# Nanobody recognition of a bacterial four-helix bundle protein

Target, a four-helix bundle protein from bacteria: MQDFRNLQVWQLSHELTLEIYRQTKTFPVDERYGLTSQLRRAAVSIESNLAEGCGRGSDPDFARFVQVALGSAAEVDCQLLIARDLEFLPGNIYDQLQSELQRAKKMLNSLLRTLRNKGQ

Starting nanobody, numbered sequentially along the chain: QVQLQESGGGLVQAGGSLRLSCAASGHTSSIGATGWFRQAPGKEREFVGAISKSVGLTSYADSVKDRFTISRDNAKNTVYLEMNNLKPEDTAVYYCAAARSYLPGVTSASNFDYWGQGTQVTVSS

Predicted complex (target, then binder):
Amino acid sequence: MQDFRNLQVWQLSHELTLEIYRQTKTFPVDERYGLTSQLRRAAVSIESNLAEGCGRGSDPDFARFVQVALGSAAEVDCQLLIARDLEFLPGNIYDQLQSELQRAKKMLNSLLRTLRNKGQ
Amino acid sequence: QVQLQESGGGLVQAGGSLRLSCAASGHTSSIGATGWFRQAPGKEREFVGAISKSVGLTSYADSVKDRFTISRDNAKNTVYLEMNNLKPEDTAVYYCAAARSYLPGVTSASNFDYWGQGTQVTVSS
Repeated sequence: MQDFRNLQVWQLSHELTLEIYRQTKTFPVDERYGLTSQLRRAAVSIESNLAEGCGRGSDPDFARFVQVALGSAAEVDCQLLIARDLEFLPGNIYDQLQSELQRAKKMLNSLLRTLRNKGQ
Repeated sequence: QVQLQESGGGLVQAGGSLRLSCAASGHTSSIGATGWFRQAPGKEREFVGAISKSVGLTSYADSVKDRFTISRDNAKNTVYLEMNNLKPEDTAVYYCAAARSYLPGVTSASNFDYWGQGTQVTVSS
């Protein structure tokens, strides 16, 4: 089993999660159980699936969790756009988060490709 | 509410090494990242590198990334900049800065809320 703390993509995802929690603190209270909750859950899901995948004993199992993490990253992508267009999130902050999320997605895709190639 | 104190600056020969320290005091729980900036005479302040407090995620400016290493000691609230293979163009005042959060692509000085006084590094040829 690998320690997820050593994965660069997990490290980036963790920092993204922390920033999303910080930024969503200023979202309207009416969104506590709406967009705020959904965005935080999706962000946590990225790093949680990476951690769970590391706890598995095989590359095919790890790859399945990486694919779930990619799905969660797409969910964050969508929800950040909603937050910007509703003016909950300043445009410059959205740009920063979106850019780092795309970096994380590229790293997830690269990891998935590596795990699938080694599994062959 | 946060105070940053740099130390370790000085004069060094080209090819040499130097280690800077940045000690934080005050309301240090608000710090999510510590970065290093430098300003040479007549130039704008430029990003050198940064480290996140939570997981130690680092990033570096391209000009230094194979020569400089940032590390931290969270128990001492201290961040270090280890500079190796120093060149005359590394001569500058080096500033420690702190931010509430850190993402590797965010390198603008405007994202850092607290600043140290600076320490002079001079690399002679």

All structures and binding effects described here were computed, and experiments might show something different.

(1) The first mutant changed binder Leu57 to Ser in CDR2 and Leu103 to Ile in CDR3. Leu57 had rested against target Gln11, Leu12 and Glu15, and Leu103 against target Glu15, Leu16, Glu19 and Glu100. The pair probably impaired binding severely, by prediction, and the starting design remained the running best. No reliable bound arrangement emerged. Lost nonpolar surface and altered branching were both plausible causes, but their effects could not be separated.

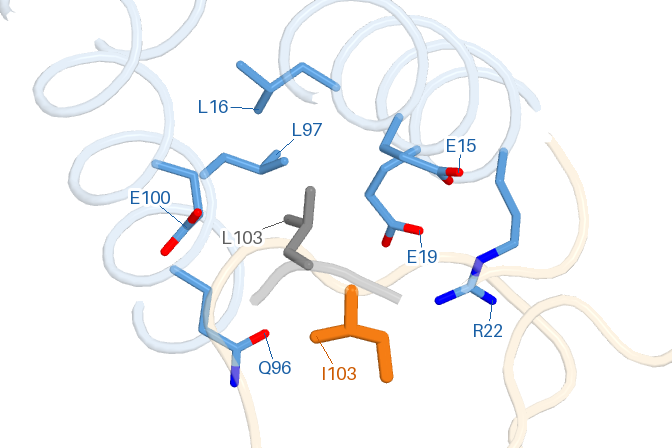
Leu103 to Ile, overlaid on the earlier pose, with the old side chain gray, the new one orange and target residues including Glu15, Leu16, Glu19 and Glu100 blue. In every panel, a dashed line is a polar contact in that particular model; a bond that most other predictions lack is treated as absent in the text.

(2) The swap of binder Ser54 to Phe replaced a CDR2 residue that had hydrogen-bonded to target His14. In the model, it appeared to leave the nanobody far worse at binding, and it was dropped. The mutant could not be placed on the target with confidence. The hydrogen bond may have mattered in this background, though there were no dependable contacts to confirm that.

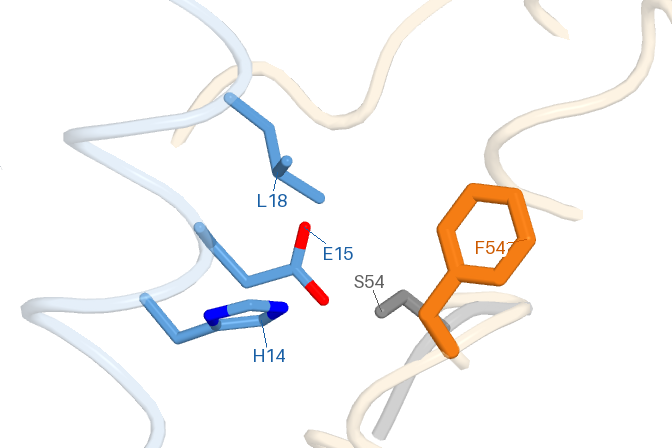
Ser54 to Phe, overlaid on the earlier pose beside target His14, Glu15 and Leu18.

(3) Binder Tyr102 to Trp enlarged an aromatic CDR3 residue that had only grazed target Glu15. The predicted effect on binding was positive, and this mutant became the running best. Trp102 merely brushed target Glu15 and Glu19, but binder Leu103 gained contact with target Leu97, and binder Pro104 with target Glu100. A close approach of like charges, binder Arg100 and target Arg22, also disappeared. The benefit may therefore have come indirectly, from the loop settling differently around the larger ring.

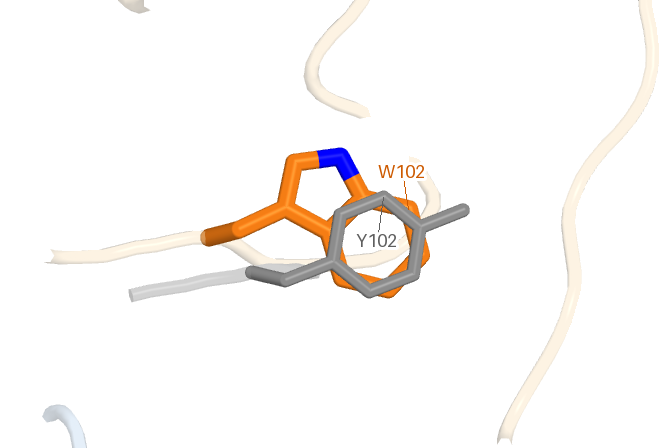
Tyr102 to Trp, with no target residue near enough to be drawn.

(4) Binder Val55 to Thr was combined with Ser101 to Gly. The valine had lain against target Trp10, Gln11, His14 and Glu15, while the serine had hydrogen-bonded to target Glu19. The computation indicated that the pair probably improved binding, and both swaps were carried forward. Thr55 stayed against Gln11 and His14 and formed a hydrogen bond to Glu15, while Gly101 scarcely reached target Glu19 and Arg22. Binder Ser54 switched its hydrogen bond from His14 to Glu15. Threonine resembles valine in shape but offers a hydroxyl, which plausibly suited the nearby carboxylate, although the flexibility of glycine may also have contributed.

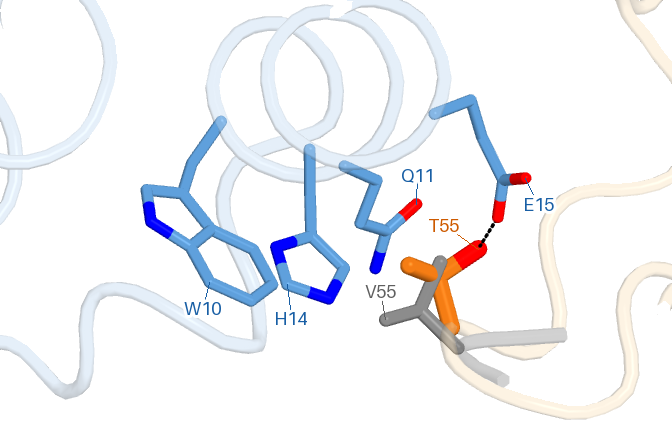
Val55 to Thr beside target Trp10, Gln11, His14 and Glu15.

(5) Binder Leu57 to Asn put an amide in place of a side chain that had covered target Gln11 and Leu12. The modelled nanobody appeared much worse at binding, so the leucine stayed. Asn57 hydrogen-bonded to target Glu15, but binder Ser52 and Ser54 lost their bonds to it, and binder Thr55 left Gln11. New contacts from binder Pro104 to target Glu15 and from binder Asn111 to target Gln96 did not compensate. The amide seemed both to sacrifice nonpolar packing and to disturb an existing polar network.

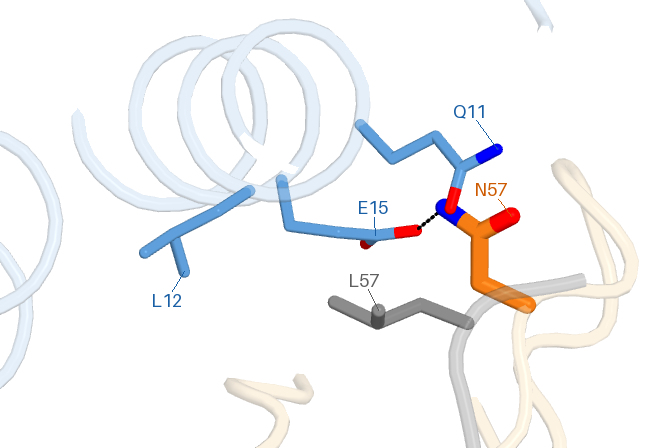
Leu57 to Asn beside target Gln11, Leu12 and Glu15.

(6) Binder Leu57 to Ser, made alone, shortened the same side chain lying on target Gln11 and Leu12. Its computed effect on binding was strongly negative, and the running best stood. Ser57 still met Gln11 but no longer reached Leu12. With no other contacts changed, the loss of leucine-to-leucine packing was the likeliest explanation.

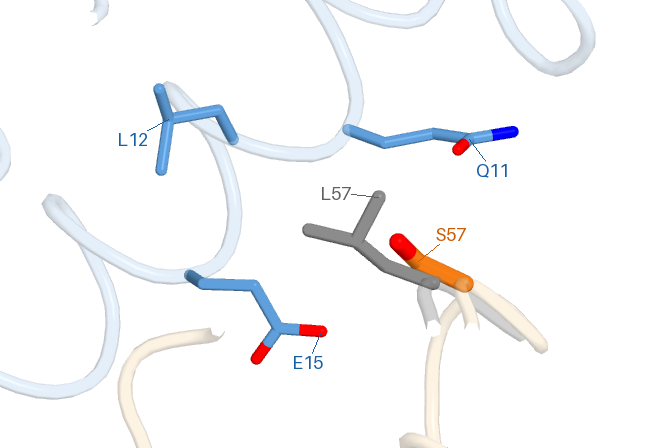
Leu57 to Ser beside target Gln11, Leu12 and Glu15.

(7) This mutant combined binder Ser54 to Ile, Gly101 to Ser, Pro104 to Thr and Asn111 to Leu. Ser54 had hydrogen-bonded to target Glu15, Gly101 had skimmed target Glu19 and Arg22, and Pro104 had sat against target Leu12 and Glu100. Asn111 had no consistent partner. By prediction, the set probably weakened binding greatly, and it was discarded. The complex was too uncertain to trace the damage to any one swap.

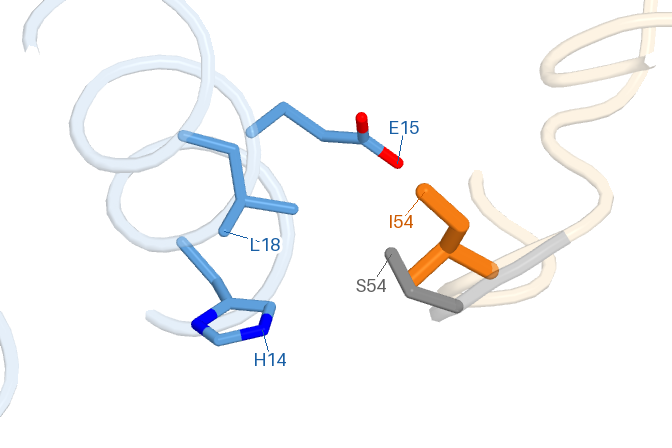
Ser54 to Ile beside target His14, Glu15 and Leu18.

(8) Binder Pro104 to Thr was then made by itself, removing the ring that met target Leu12 and Glu100. In the model it appeared to leave a far poorer binder, and proline was retained. No dependable pose was found. Proline supplies nonpolar surface and restricts the backbone, and either property may have held CDR3 in place. This swap alone could have accounted for the preceding result.

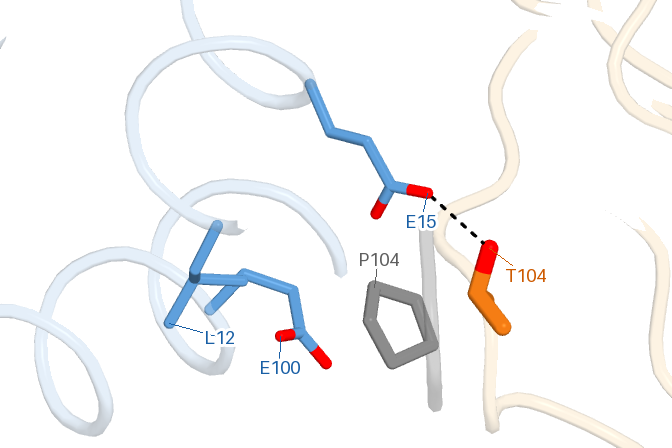
Pro104 to Thr beside target Leu12, Glu15 and Glu100.

(9) Binder Ser29 to Phe, Ser54 to Phe, Arg100 to Glu and Val106 to Phe came together. Ser29, in CDR1, had made no lasting contact, and Ser54 had hydrogen-bonded to target Glu15. Arg100 had shared a backbone hydrogen bond with target Arg22, and Val106 had leaned on target Gln96. The predicted effect on binding was positive, and all four swaps entered the running best. Phe54 lay against target Leu18, Phe106 spanned target Glu19 and Gln96, and Phe29 had no steady partner. The binder's new Glu100 only brushed Arg22. Binder Thr55 added packing against Glu15, while binder Leu103 lost target Gln96 and Leu97, and binder Pro104 lost target Glu100. Aromatic packing and a more compatible charge near Arg22 may have helped, but no swap was isolated. Phe54 had been harmful in mutant 2, so its effect either depended on its neighbours or was outweighed here.

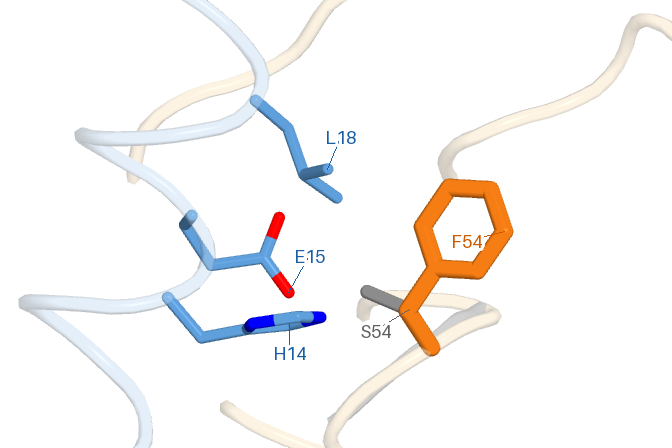
Ser54 to Phe beside target His14, Glu15 and Leu18.

(10) Binder Leu57 to Ser was made in this new background, where the leucine still covered target Gln11 and Leu12. The swap probably impaired binding heavily, according to the model, and was not kept. The binding geometry was unresolved, but the result suggested that the added phenylalanines could not substitute for packing at position 57.

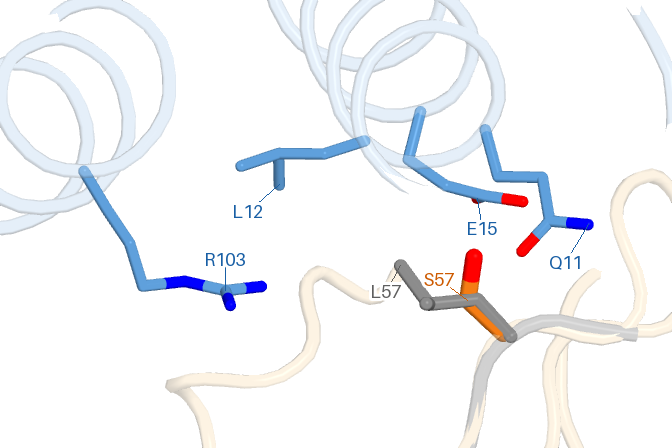
Leu57 to Ser, overlaid on the earlier pose beside target Gln11, Leu12, Glu15 and Arg103.

(11) Binder Gly105 to Pro altered a residue that had formed a backbone hydrogen bond to target Glu100. The modelled nanobody appeared far less able to bind, and glycine stayed. No trustworthy complex was obtained. Proline lacks a backbone amide hydrogen and cannot adopt many conformations open to glycine, so it may have broken the bond, distorted the loop or both.

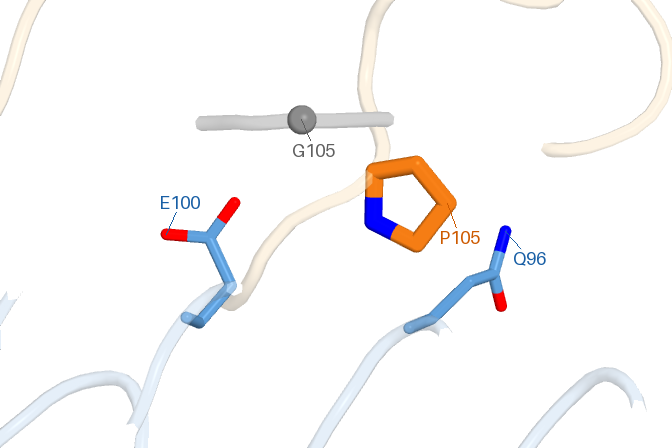
Gly105 to Pro, overlaid on the earlier pose beside target Gln96 and Glu100.

(12) The next mutant carried binder Ser52 to Lys, Leu57 to Glu, Leu103 to Asp and Pro104 to Gly. On the target, Ser52 had hydrogen-bonded to Glu15, Leu57 had met Gln11 and Leu12, Leu103 had nestled among Glu15, Leu16, Glu19 and Glu100, and Pro104 had touched Leu12. The computed effect on binding was sharply negative, leaving the running best unchanged. There was no reliable pose to inspect, but replacing leucines with carboxylates beside an acidic surface plausibly traded packing for repulsion.

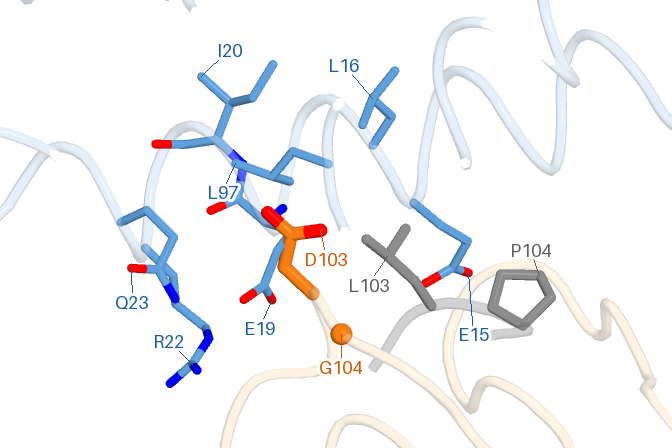
Leu103 to Asp and Pro104 to Gly, overlaid on the earlier pose, with target residues including Glu15, Leu16, Glu19 and Leu97.

(13) Binder Thr55 to Met was paired with Pro104 to Ser. Thr55 had contacted target Gln11, His14 and Glu15, hydrogen-bonding to the last, and Pro104 had rested on target Leu12. By prediction, the pair probably cost a great deal of binding strength, and neither was kept. The nanobody's placement was uncertain. Losing proline was a likely cause, given mutant 8, though removing the threonine hydroxyl may have added to it.

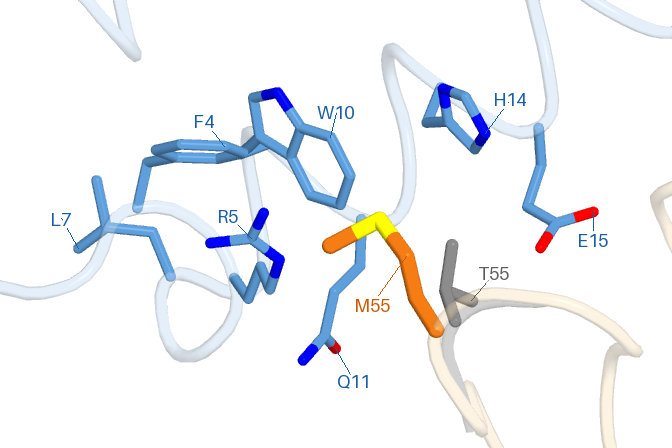
Thr55 to Met, overlaid on the earlier pose, with target residues including Trp10, Gln11, His14 and Glu15.

(14) This mutant changed binder Phe54 to Ile, Glu100 to Leu, Trp102 to Tyr and Phe106 to Ile. Phe54 had covered target Leu18, and Phe106 target Glu19 and Gln96. Binder Glu100 had lightly touched target Arg22, as Trp102 had target Glu15 and Glu19. In the model the set appeared to leave a much weaker binder, and it was set aside. No clear pose emerged. Reversing the favorable swap at 102 may have contributed, along with the loss of aromatic surface elsewhere.

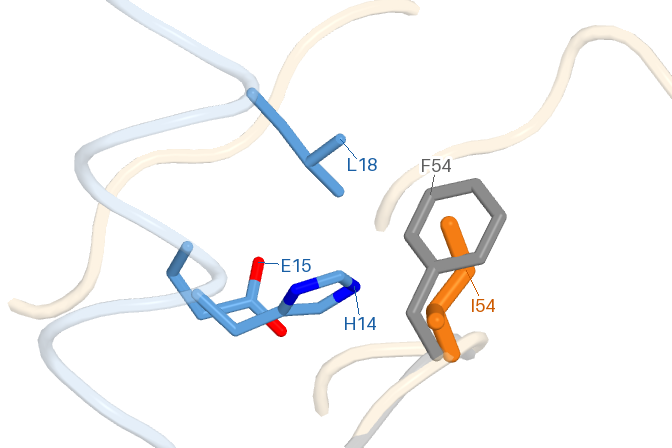
Phe54 to Ile, overlaid on the earlier pose beside target His14, Glu15 and Leu18.

(15) Binder Ser52 to Gln, Phe54 to Ile, Leu103 to Pro and Phe106 to Ser were combined. Their former target partners were, respectively, Glu15; Leu18; Glu15, Leu16, Glu19 and Glu100; and Glu19 and Gln96. The expected effect on binding was very negative, and the running best held. Without a credible complex the cause remained open, although a proline at 103 could have bent CDR3 while also removing its broadest contact.

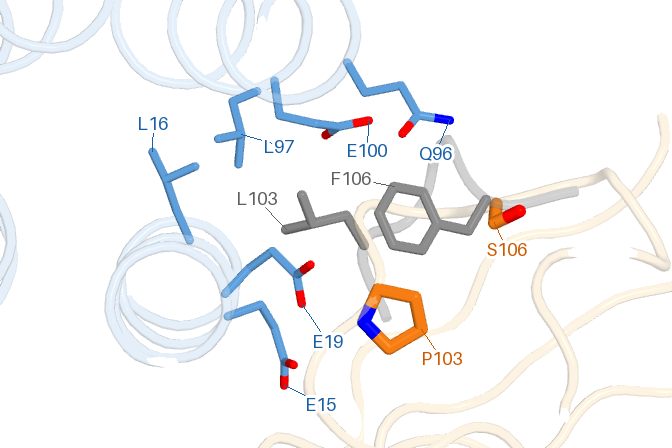
Leu103 to Pro and Phe106 to Ser, overlaid on the earlier pose, with target residues including Leu16, Glu19, Gln96 and Glu100.

(16) Another mutant joined binder Phe54 to His, Thr55 to Asn, Leu103 to Val and Pro104 to Leu. Phe54 had met target Leu18, and Thr55 target Gln11, His14 and Glu15. Leu103 had lain on target Leu16 and the surrounding glutamates, and Pro104 on target Leu12. The model indicated that these swaps probably impaired binding severely, and none was adopted. No secure pose was available to explain the result, but the proline had again been removed, and valine may have been too short at 103.

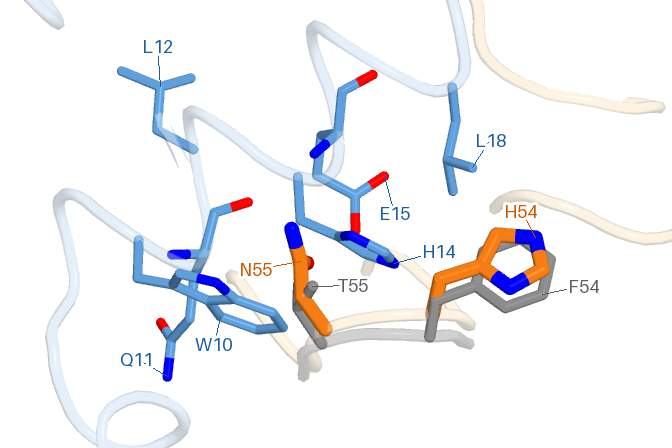
Phe54 to His and Thr55 to Asn, overlaid on the earlier pose, with target residues including Gln11, His14, Glu15 and Leu18.

The best design overall was mutant 9, which had a confidently modelled interface and was predicted to bind far better than the start. It carried Ser29 to Phe, Ser54 to Phe, Val55 to Thr, Arg100 to Glu, Ser101 to Gly, Tyr102 to Trp and Val106 to Phe.

Final nanobody: QVQLQESGGGLVQAGGSLRLSCAASGHTFSIGATGWFRQAPGKEREFVGAISKFTGLTSYADSVKDRFTISRDNAKNTVYLEMNNLKPEDTAVYYCAAAEGWLPGFTSASNFDYWGQGTQVTVSS

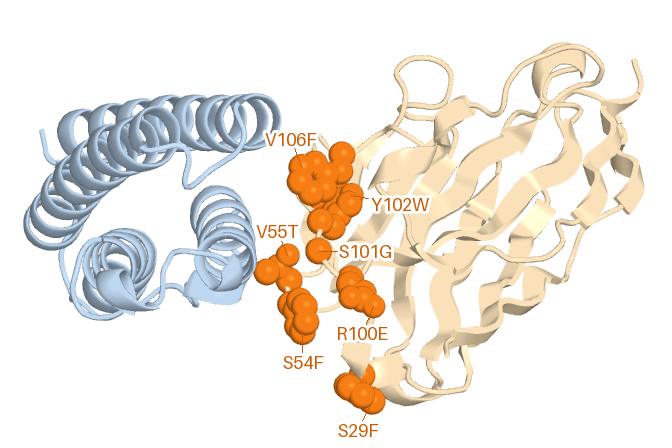
The final complex, with the target pale blue, the binder pale orange and the side chains that differ from the start shown as orange spheres.

The predictions favored a binder that covered the leucines on this helical surface with nonpolar side chains and offered hydrogen-bond donors to the neighbouring glutamates. The firmest evidence, from single swaps, supported binder Leu57 and Pro104 against target Leu12, and binder Gly105 with its backbone bonded to target Glu100. Binder Leu103 over target Leu16, and the small hydroxyl residues Ser52 and Thr55 at target Glu15, also carried the interface, though they were changed only in combinations.

At the edges, the predictions preferred Trp to Tyr at binder position 102. As a group, they also favored binder Phe54 on target Leu18, binder Phe106 on target Glu19 and Gln96, and an acidic residue in place of arginine near target Arg22. They argued against small or polar residues at 57, removal of the proline at 104 and introduction of one at 105, and, less directly, against carboxylates facing the target's glutamates.